Mutations in a minibinder against serine acetyltransferase

This site on serine acetyltransferase posed a problem of polar recognition. It consisted mostly of loops, with acidic and basic side chains lying close together and only scattered nonpolar surface. Charged groups are well solvated by water, so a binder that covers them must offer suitable partners in return.

The target sequence was: MVASRIRDDIAAMRARDPAARSSLEVVLCYPGLHAVWLHRIHHWLWNHRLRLLARVLAHGVRAATGVEIHPGARLGWRVTIDHGMGVVIGETAEVGNDVHLYSGVVLGGVSRKRGKRHPTIEDGVVIGAGAVLLGPIRVGEGARIGAGVVVRTDIPPHTTVVAPSPTIAVNSRTANGR

The starting design, a helical minibinder of 69 residues, was: QDIYELAFDFVRKFYKENPDYADNPEAEQKFGQVKKDLRAEVLKNPDITEEELRKLFEKKRKKVIKELS

Structure prediction before any mutation:
Amino acid sequence: MVASRIRDDIAAMRARDPAARSSLEVVLCYPGLHAVWLHRIHHWLWNHRLRLLARVLAHGVRAATGVEIHPGARLGWRVTIDHGMGVVIGETAEVGNDVHLYSGVVLGGVSRKRGKRHPTIEDGVVIGAGAVLLGPIRVGEGARIGAGVVVRTDIPPHTTVVAPSPTIAVNSRTANGR
Amino acid sequence: QDIYELAFDFVRKFYKENPDYADNPEAEQKFGQVKKDLRAEVLKNPDITEEELRKLFEKKRKKVIKELS
Repeated sequence: MVASRIRDDIAAMRARDPAARSSLEVVLCYPGLHAVWLHRIHHWLWNHRLRLLARVLAHGVRAATGVEIHPGARLGWRVTIDHGMGVVIGETAEVGNDVHLYSGVVLGGVSRKRGKRHPTIEDGVVIGAGAVLLGPIRVGEGARIGAGVVVRTDIPPHTTVVAPSPTIAVNSRTANGR
Repeated sequence: QDIYELAFDFVRKFYKENPDYADNPEAEQKFGQVKKDLRAEVLKNPDITEEELRKLFEKKRKKVIKELS
């Protein structure tokens, strides 16, 4: 049961990261997966009235991996986090199956009230590095969120959100020295 | 779009109410198929109502629970 989930996570990571050369390397060297695996224990503790213990352990995992996953967050099967440094997943976030997160992704809340206040990420979504998703928004199945995008509204299934193209300007010295 | 997303919501609510199933690989496989079937039904019948889809989910959920027993 637990071994089946871990095997699936390793396979998913290897499929998504061409740098991964063996299952042993993934087990030993992928802190994003370590965070996901330990979160499952924290989430169990959270649901069995050991909430402070869950929070303390999650704090330790944050220190070890750079990934902050609140014990209340719900993660599905084959959720992978690439690198992981700076990833934050809030208490009421709900993440489906086969979701891939890059480093620095934030699933955050804007409300101070209790209740659902963090994003819902449906199956098969990919979220690019440094994207910030805020509030109880829904990101539909198979959507792709571009790197560095800030999202505050629902995203339809099977769509791609990209940041605006950068503005490119010639440096003043170069422009004047022509 | 709201109707299409209900498949995810129904299964999510089930796991929320029944946490012991969340780590069951047979449950994951079967409810994964339930989500796919409901989504396919929405695509085939764009006029399907939430209540009709909910009834279909409950039928499939009861079948899955019986199979897991």

All structures and outcomes here came from computational modelling and scoring of the interface, and none from experiment. Each variant was made from the best design so far, called the incumbent, and compared with it.

1. D9E lengthened an aspartate in the binder's first helix that formed a salt bridge with target R138. The variant was far inferior by the score. It could not be placed confidently on the target, so its contacts were unknown. Since the charge was preserved, the bridge may have depended on aspartate's shorter reach.

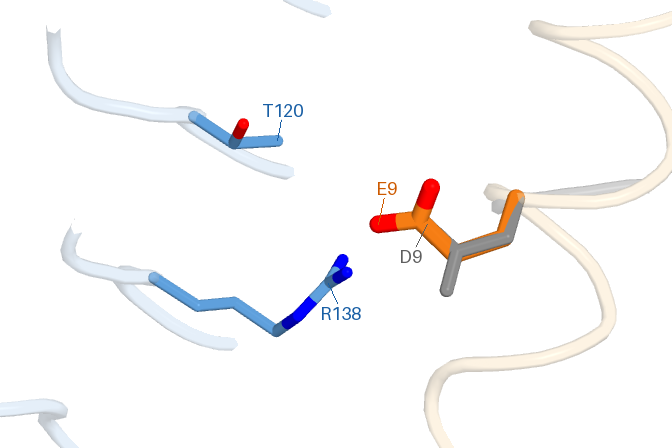
D9E overlaid on the earlier pose near target T120 and R138, with the old side chain gray, the new one orange and target residues blue. Only one of the repeated predictions is pictured each time, with dashes for its possible hydrogen bonds; the text goes by what most predictions agree on, which may be fewer bonds.

2. D23L replaced a binder loop aspartate that paired with target R5. This was predicted to be very harmful, and no reliable binding geometry emerged. Leucine branches like aspartate but has no charge, and probably left the arginine without a partner.

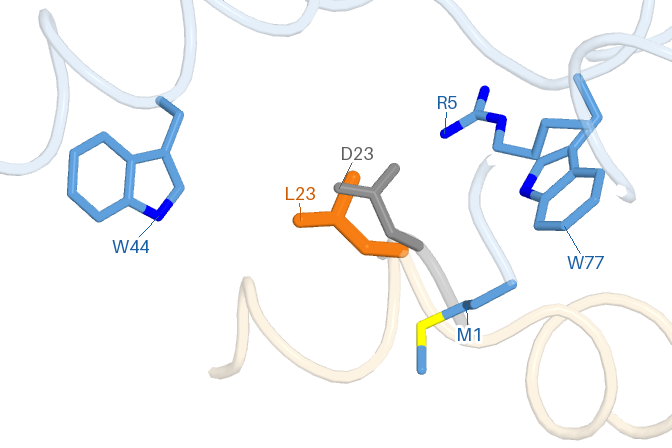
D23L overlaid on the earlier pose, with target M1, R5, W44 and W77.

3. Y15Q changed a first-helix tyrosine that only grazed target R74. By the score, the variant was much inferior, and its placement was uncertain. So marginal a contact did not explain the loss, although the ring might have supported the binder's own fold.

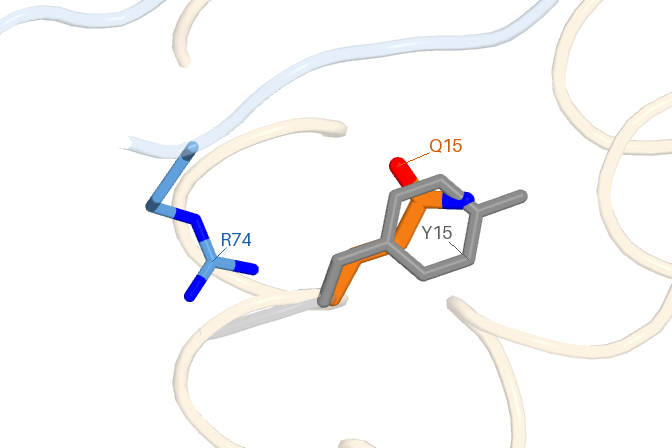
Y15Q beside target R74, superimposed on the earlier pose.

4. F8L altered the first-helix phenylalanine that rested against target G96, T120, E122 and D123. The mutation was predicted to be strongly harmful. The model gave no dependable complex, perhaps because leucine could not cover this stretch of loop as a broad, flat ring did.

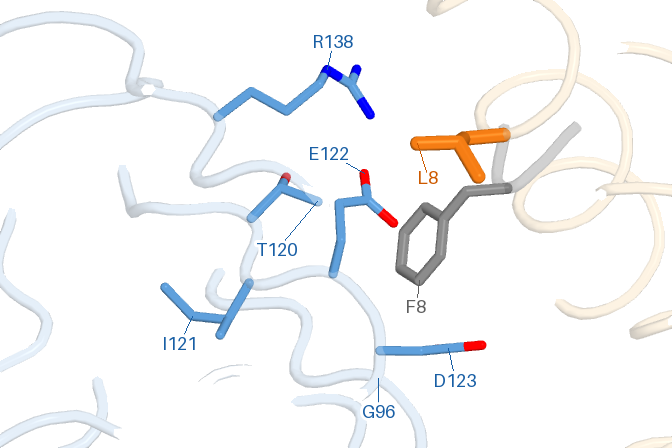
F8L among target G96, T120, I121, E122, D123 and R138.

5. E28Q modified a second-helix glutamate that lay against target W77, formed a salt bridge with R78 and hydrogen-bonded to N97. The score rated it far inferior, and no trustworthy pose resulted. Glutamine has nearly the same shape and can still hydrogen-bond, which pointed to the negative charge as the important feature.

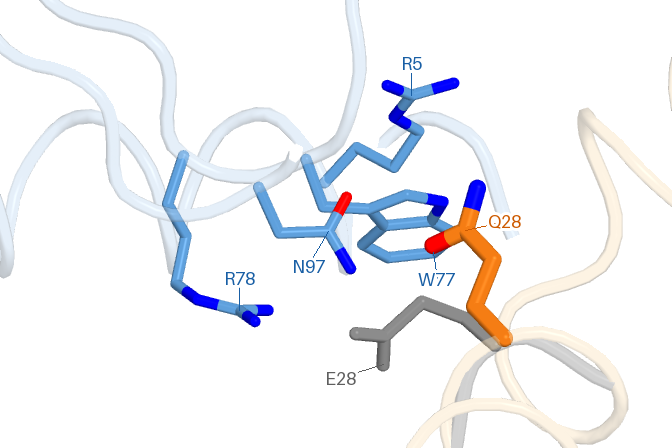
E28Q overlaid on the earlier pose, with target R5, W77, R78 and N97.

6. E5D+A22R changed two binder positions. E5, in the first helix, touched target E122 and R138, meeting a like charge in the former and a salt-bridge partner in the latter. Loop residue A22 hydrogen-bonded through its backbone to target R5 and W77. The pair was inferior by the score. No contacts could be read with confidence, and neither mutation could be blamed individually.

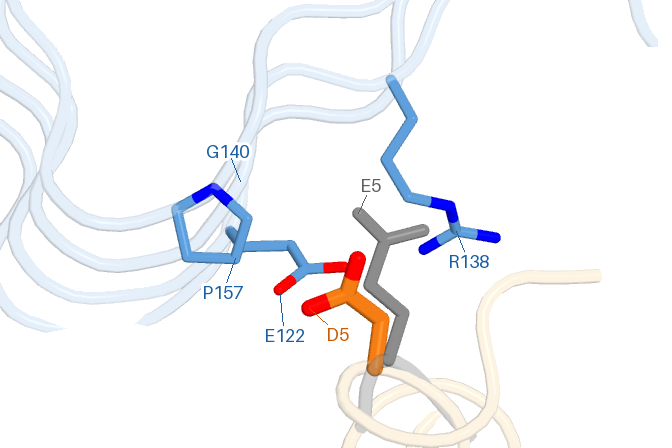
E5D superimposed on the earlier pose near target E122, R138, G140 and P157.

7. E5L+F8I put aliphatic side chains in place of the glutamate paired with target R138 and the ring lying over target G96, T120, E122 and D123. Together they were predicted to be very harmful, leaving the pose unresolved. Loss of the ring may have sufficed, given F8L, so the result said little about leucine at position 5.

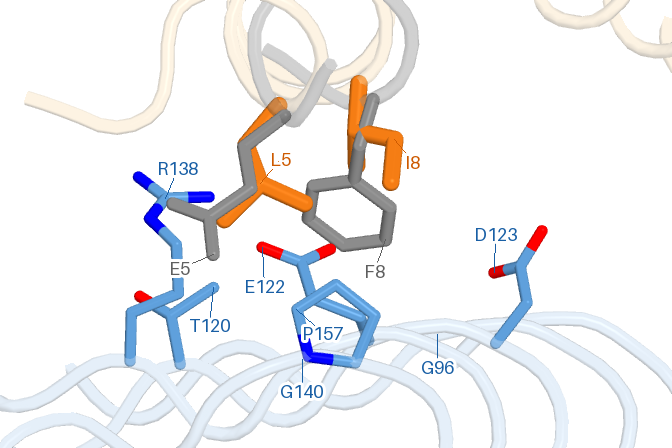
E5L+F8I with target G96, T120, E122, D123, R138, G140 and P157.

8. P25W exchanged a proline early in the second helix, nestled against target M1 and W77, for tryptophan. The variant was markedly inferior by the score and lacked a credible docked arrangement. The indole may have been too bulky, or proline's rigid backbone may have shaped the start of the helix.

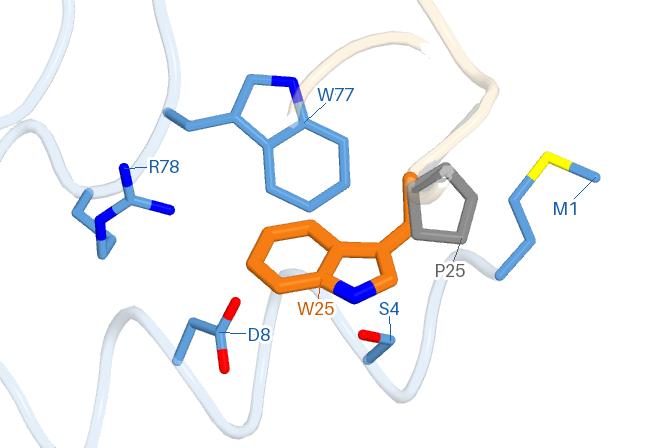
P25W overlaid on the earlier pose, with target M1, S4, D8, W77 and R78.

9. R39K replaced a second-helix arginine that formed salt bridges with target D123 and E141 and leaned on the latter. This variant was superior by the score and became the incumbent. K39 retained only the bridge to E141. Elsewhere, binder R12 gained a bridge to target E122, binder E5 no longer sat close to that like charge, and binder F8 traded target G96 and T120 for E141. The smaller cation seemingly let the interface settle with its charges better matched.

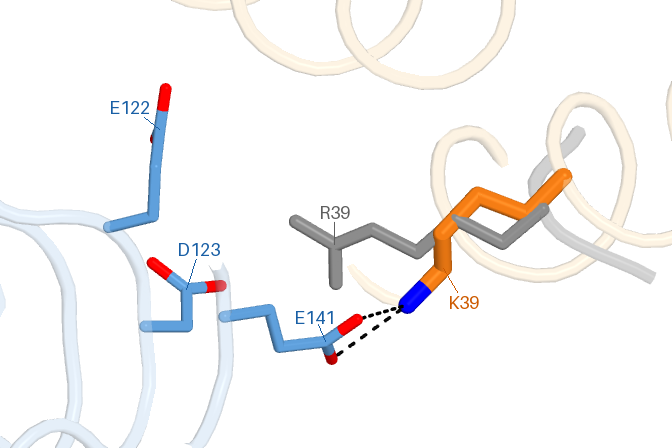
R39K with target E122, D123 and E141.

10. P25Y substituted tyrosine for the proline, which in the incumbent rested on target W77. It was predicted to be severely harmful, with no well-defined complex. As with tryptophan, excess bulk or lost backbone rigidity offered a plausible reason.

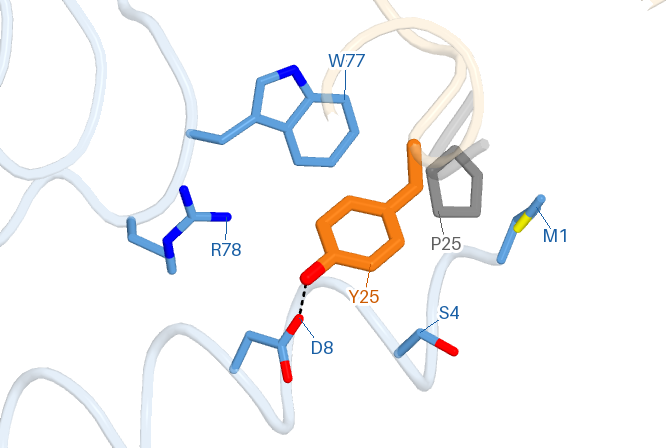
P25Y near target M1, S4, D8, W77 and R78.

11. Q1Y+R12H changed the binder's terminal glutamine, which had no consistent target contact, and a first-helix arginine that bridged target E94 and E122 while lying near R138. The combination was far inferior by the score and could not be positioned reliably. Histidine, shorter and mostly neutral, probably could not sustain those bridges, but its effect was not separated from that of Q1Y.

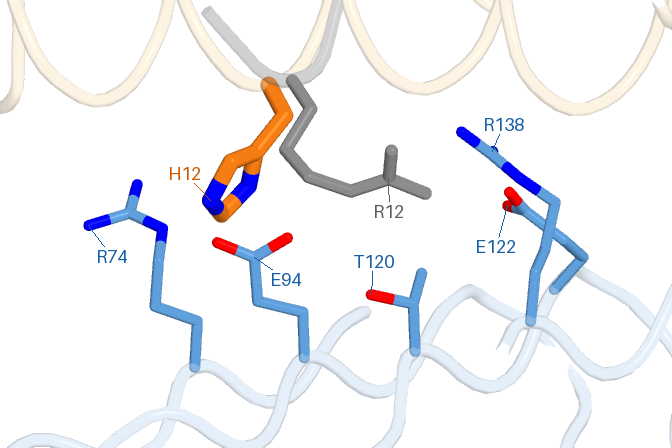
R12H overlaid on the earlier pose, with target R74, E94, T120, E122 and R138.

12. Y15D+A22W replaced the tyrosine that brushed target R74 and the loop alanine whose backbone bonded to target R5 and W77. These mutations were predicted to be highly harmful together, and the binding mode was indeterminate. The result echoed Y15Q, although a bulky tryptophan could also have displaced the loop.

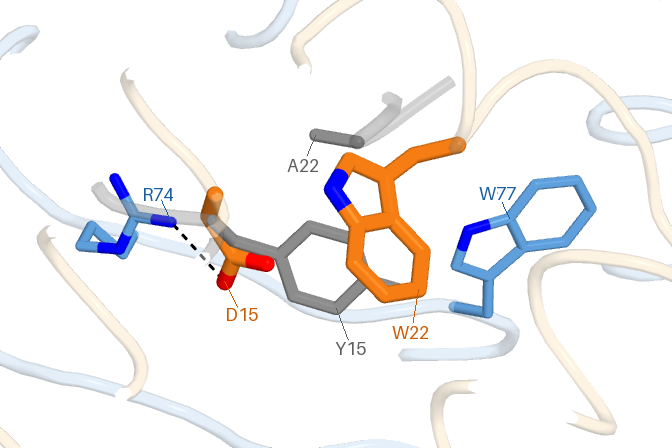
Y15D+A22W with target R74 and W77.

13. K13D+G32S altered a first-helix lysine and a second-helix glycine, neither of which had a lasting contact with the target. The variant was far superior by the score, and both mutations joined R39K in the incumbent. S32 hydrogen-bonded to target N97, while D13 found no steady partner. Binder F8 returned to target G96 and T120, leaving D123 and E141. Binder K39 gained a bridge to target E122, and binder D9 was no longer close to that acid. The new hydrogen bond, a helix stiffened by replacing glycine, or the altered net charge could each have helped, and neither mutation was tested alone.

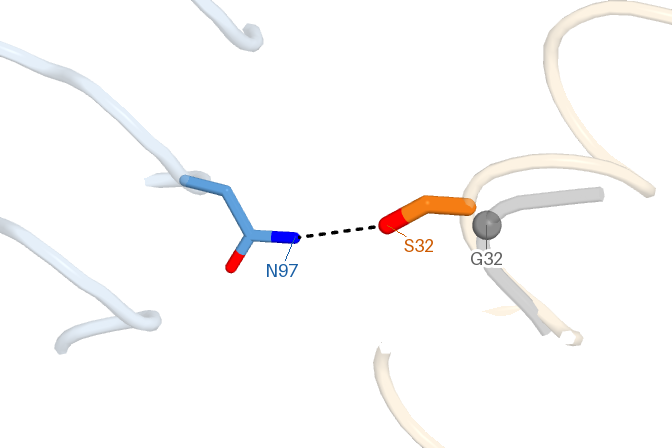
G32S beside target N97.

14. D23N turned the loop aspartate paired with target R5 into its neutral amide. The change was predicted to be very harmful. The binder adopted a different pose, in which N23 had no persistent target contact. Taken with D23L, this suggested that the position needed a negative charge, and that similar shape or polarity was insufficient.

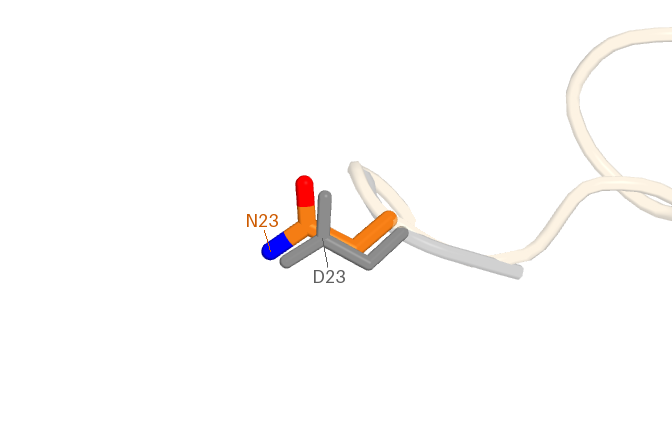
D23N, with the earlier binder superimposed on the variant's pose.

15. E5S shortened the first-helix glutamate that lay against target R138 and formed a salt bridge with it. The mutation was predicted to be helpful and was carried into the incumbent. S5 still touched R138 and now hydrogen-bonded to target E122. Beside both an acid and a base, a small hydroxyl that can donate or accept hydrogen bonds apparently fitted better than a carboxylate, even at the cost of a salt bridge.

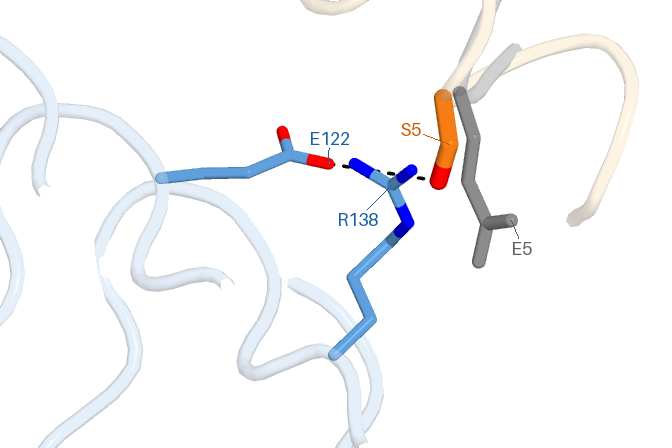
E5S with target E122 and R138.

16. E28R+S32T reversed the charge of the second-helix glutamate that engaged target W77, R78 and N97, and added a methyl group to a serine that by then only skimmed N97. The score placed the variant as far inferior, and no convincing pose was found. Repulsion between binder R28 and target R78 would agree with the E28Q result, though threonine's branching might also have been unfavorable in the helix.

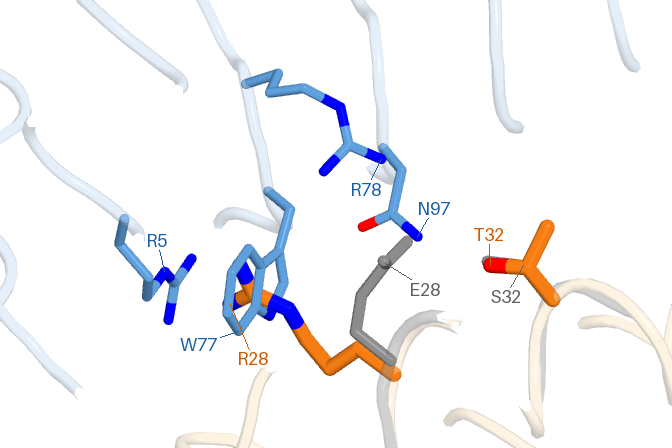
E28R+S32T overlaid on the earlier pose, with target R5, W77, R78 and N97.

The best design was variant 15, which carried E5S+K13D+G32S+R39K. It was far superior to the start by the score, and its interface was predicted with confidence.

Its sequence was: QDIYSLAFDFVRDFYKENPDYADNPEAEQKFSQVKKDLKAEVLKNPDITEEELRKLFEKKRKKVIKELS

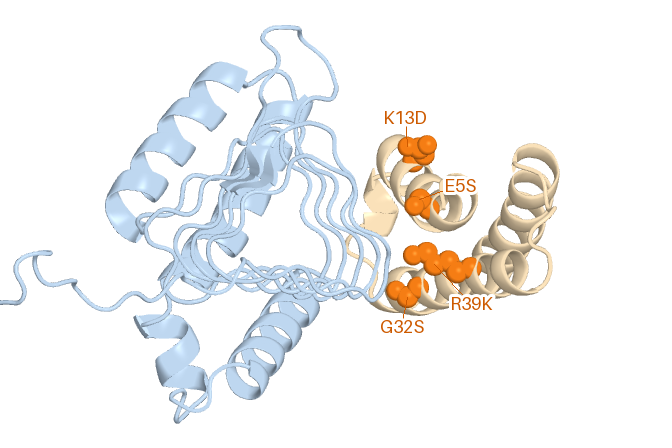
The final complex, with the target pale blue, the binder pale orange and side chains that differ from the start shown as orange spheres.

Overall, the predictions favored precisely placed charges around a little close packing. On the binder's first helix, they favored an aromatic ring at position 8 over target G96, T120 and E122, a short acid at 9 for target R138, and a small hydroxyl at 5 for target E122. Binder R12 and K16 supplied positive partners for target E94, and binder Y4 met target E141 and P157, though none of these was varied alone.

In the loop and second helix, the predictions favored acids at binder positions 23 and 28 facing target R5 and R78, proline at 25 against target W77, and lysine over arginine at 39 beside target E122 and E141. Binder K35, never mutated, paired with target D123. Binder D13 and S32 were supported only as a pair. The changes to avoid, by these predictions, were neutralizing D23 or E28, lengthening D9, putting a large aromatic at 25, and removing the ring of F8 or Y15. Large residues at 22 were also suspect, but were tried only alongside other mutations.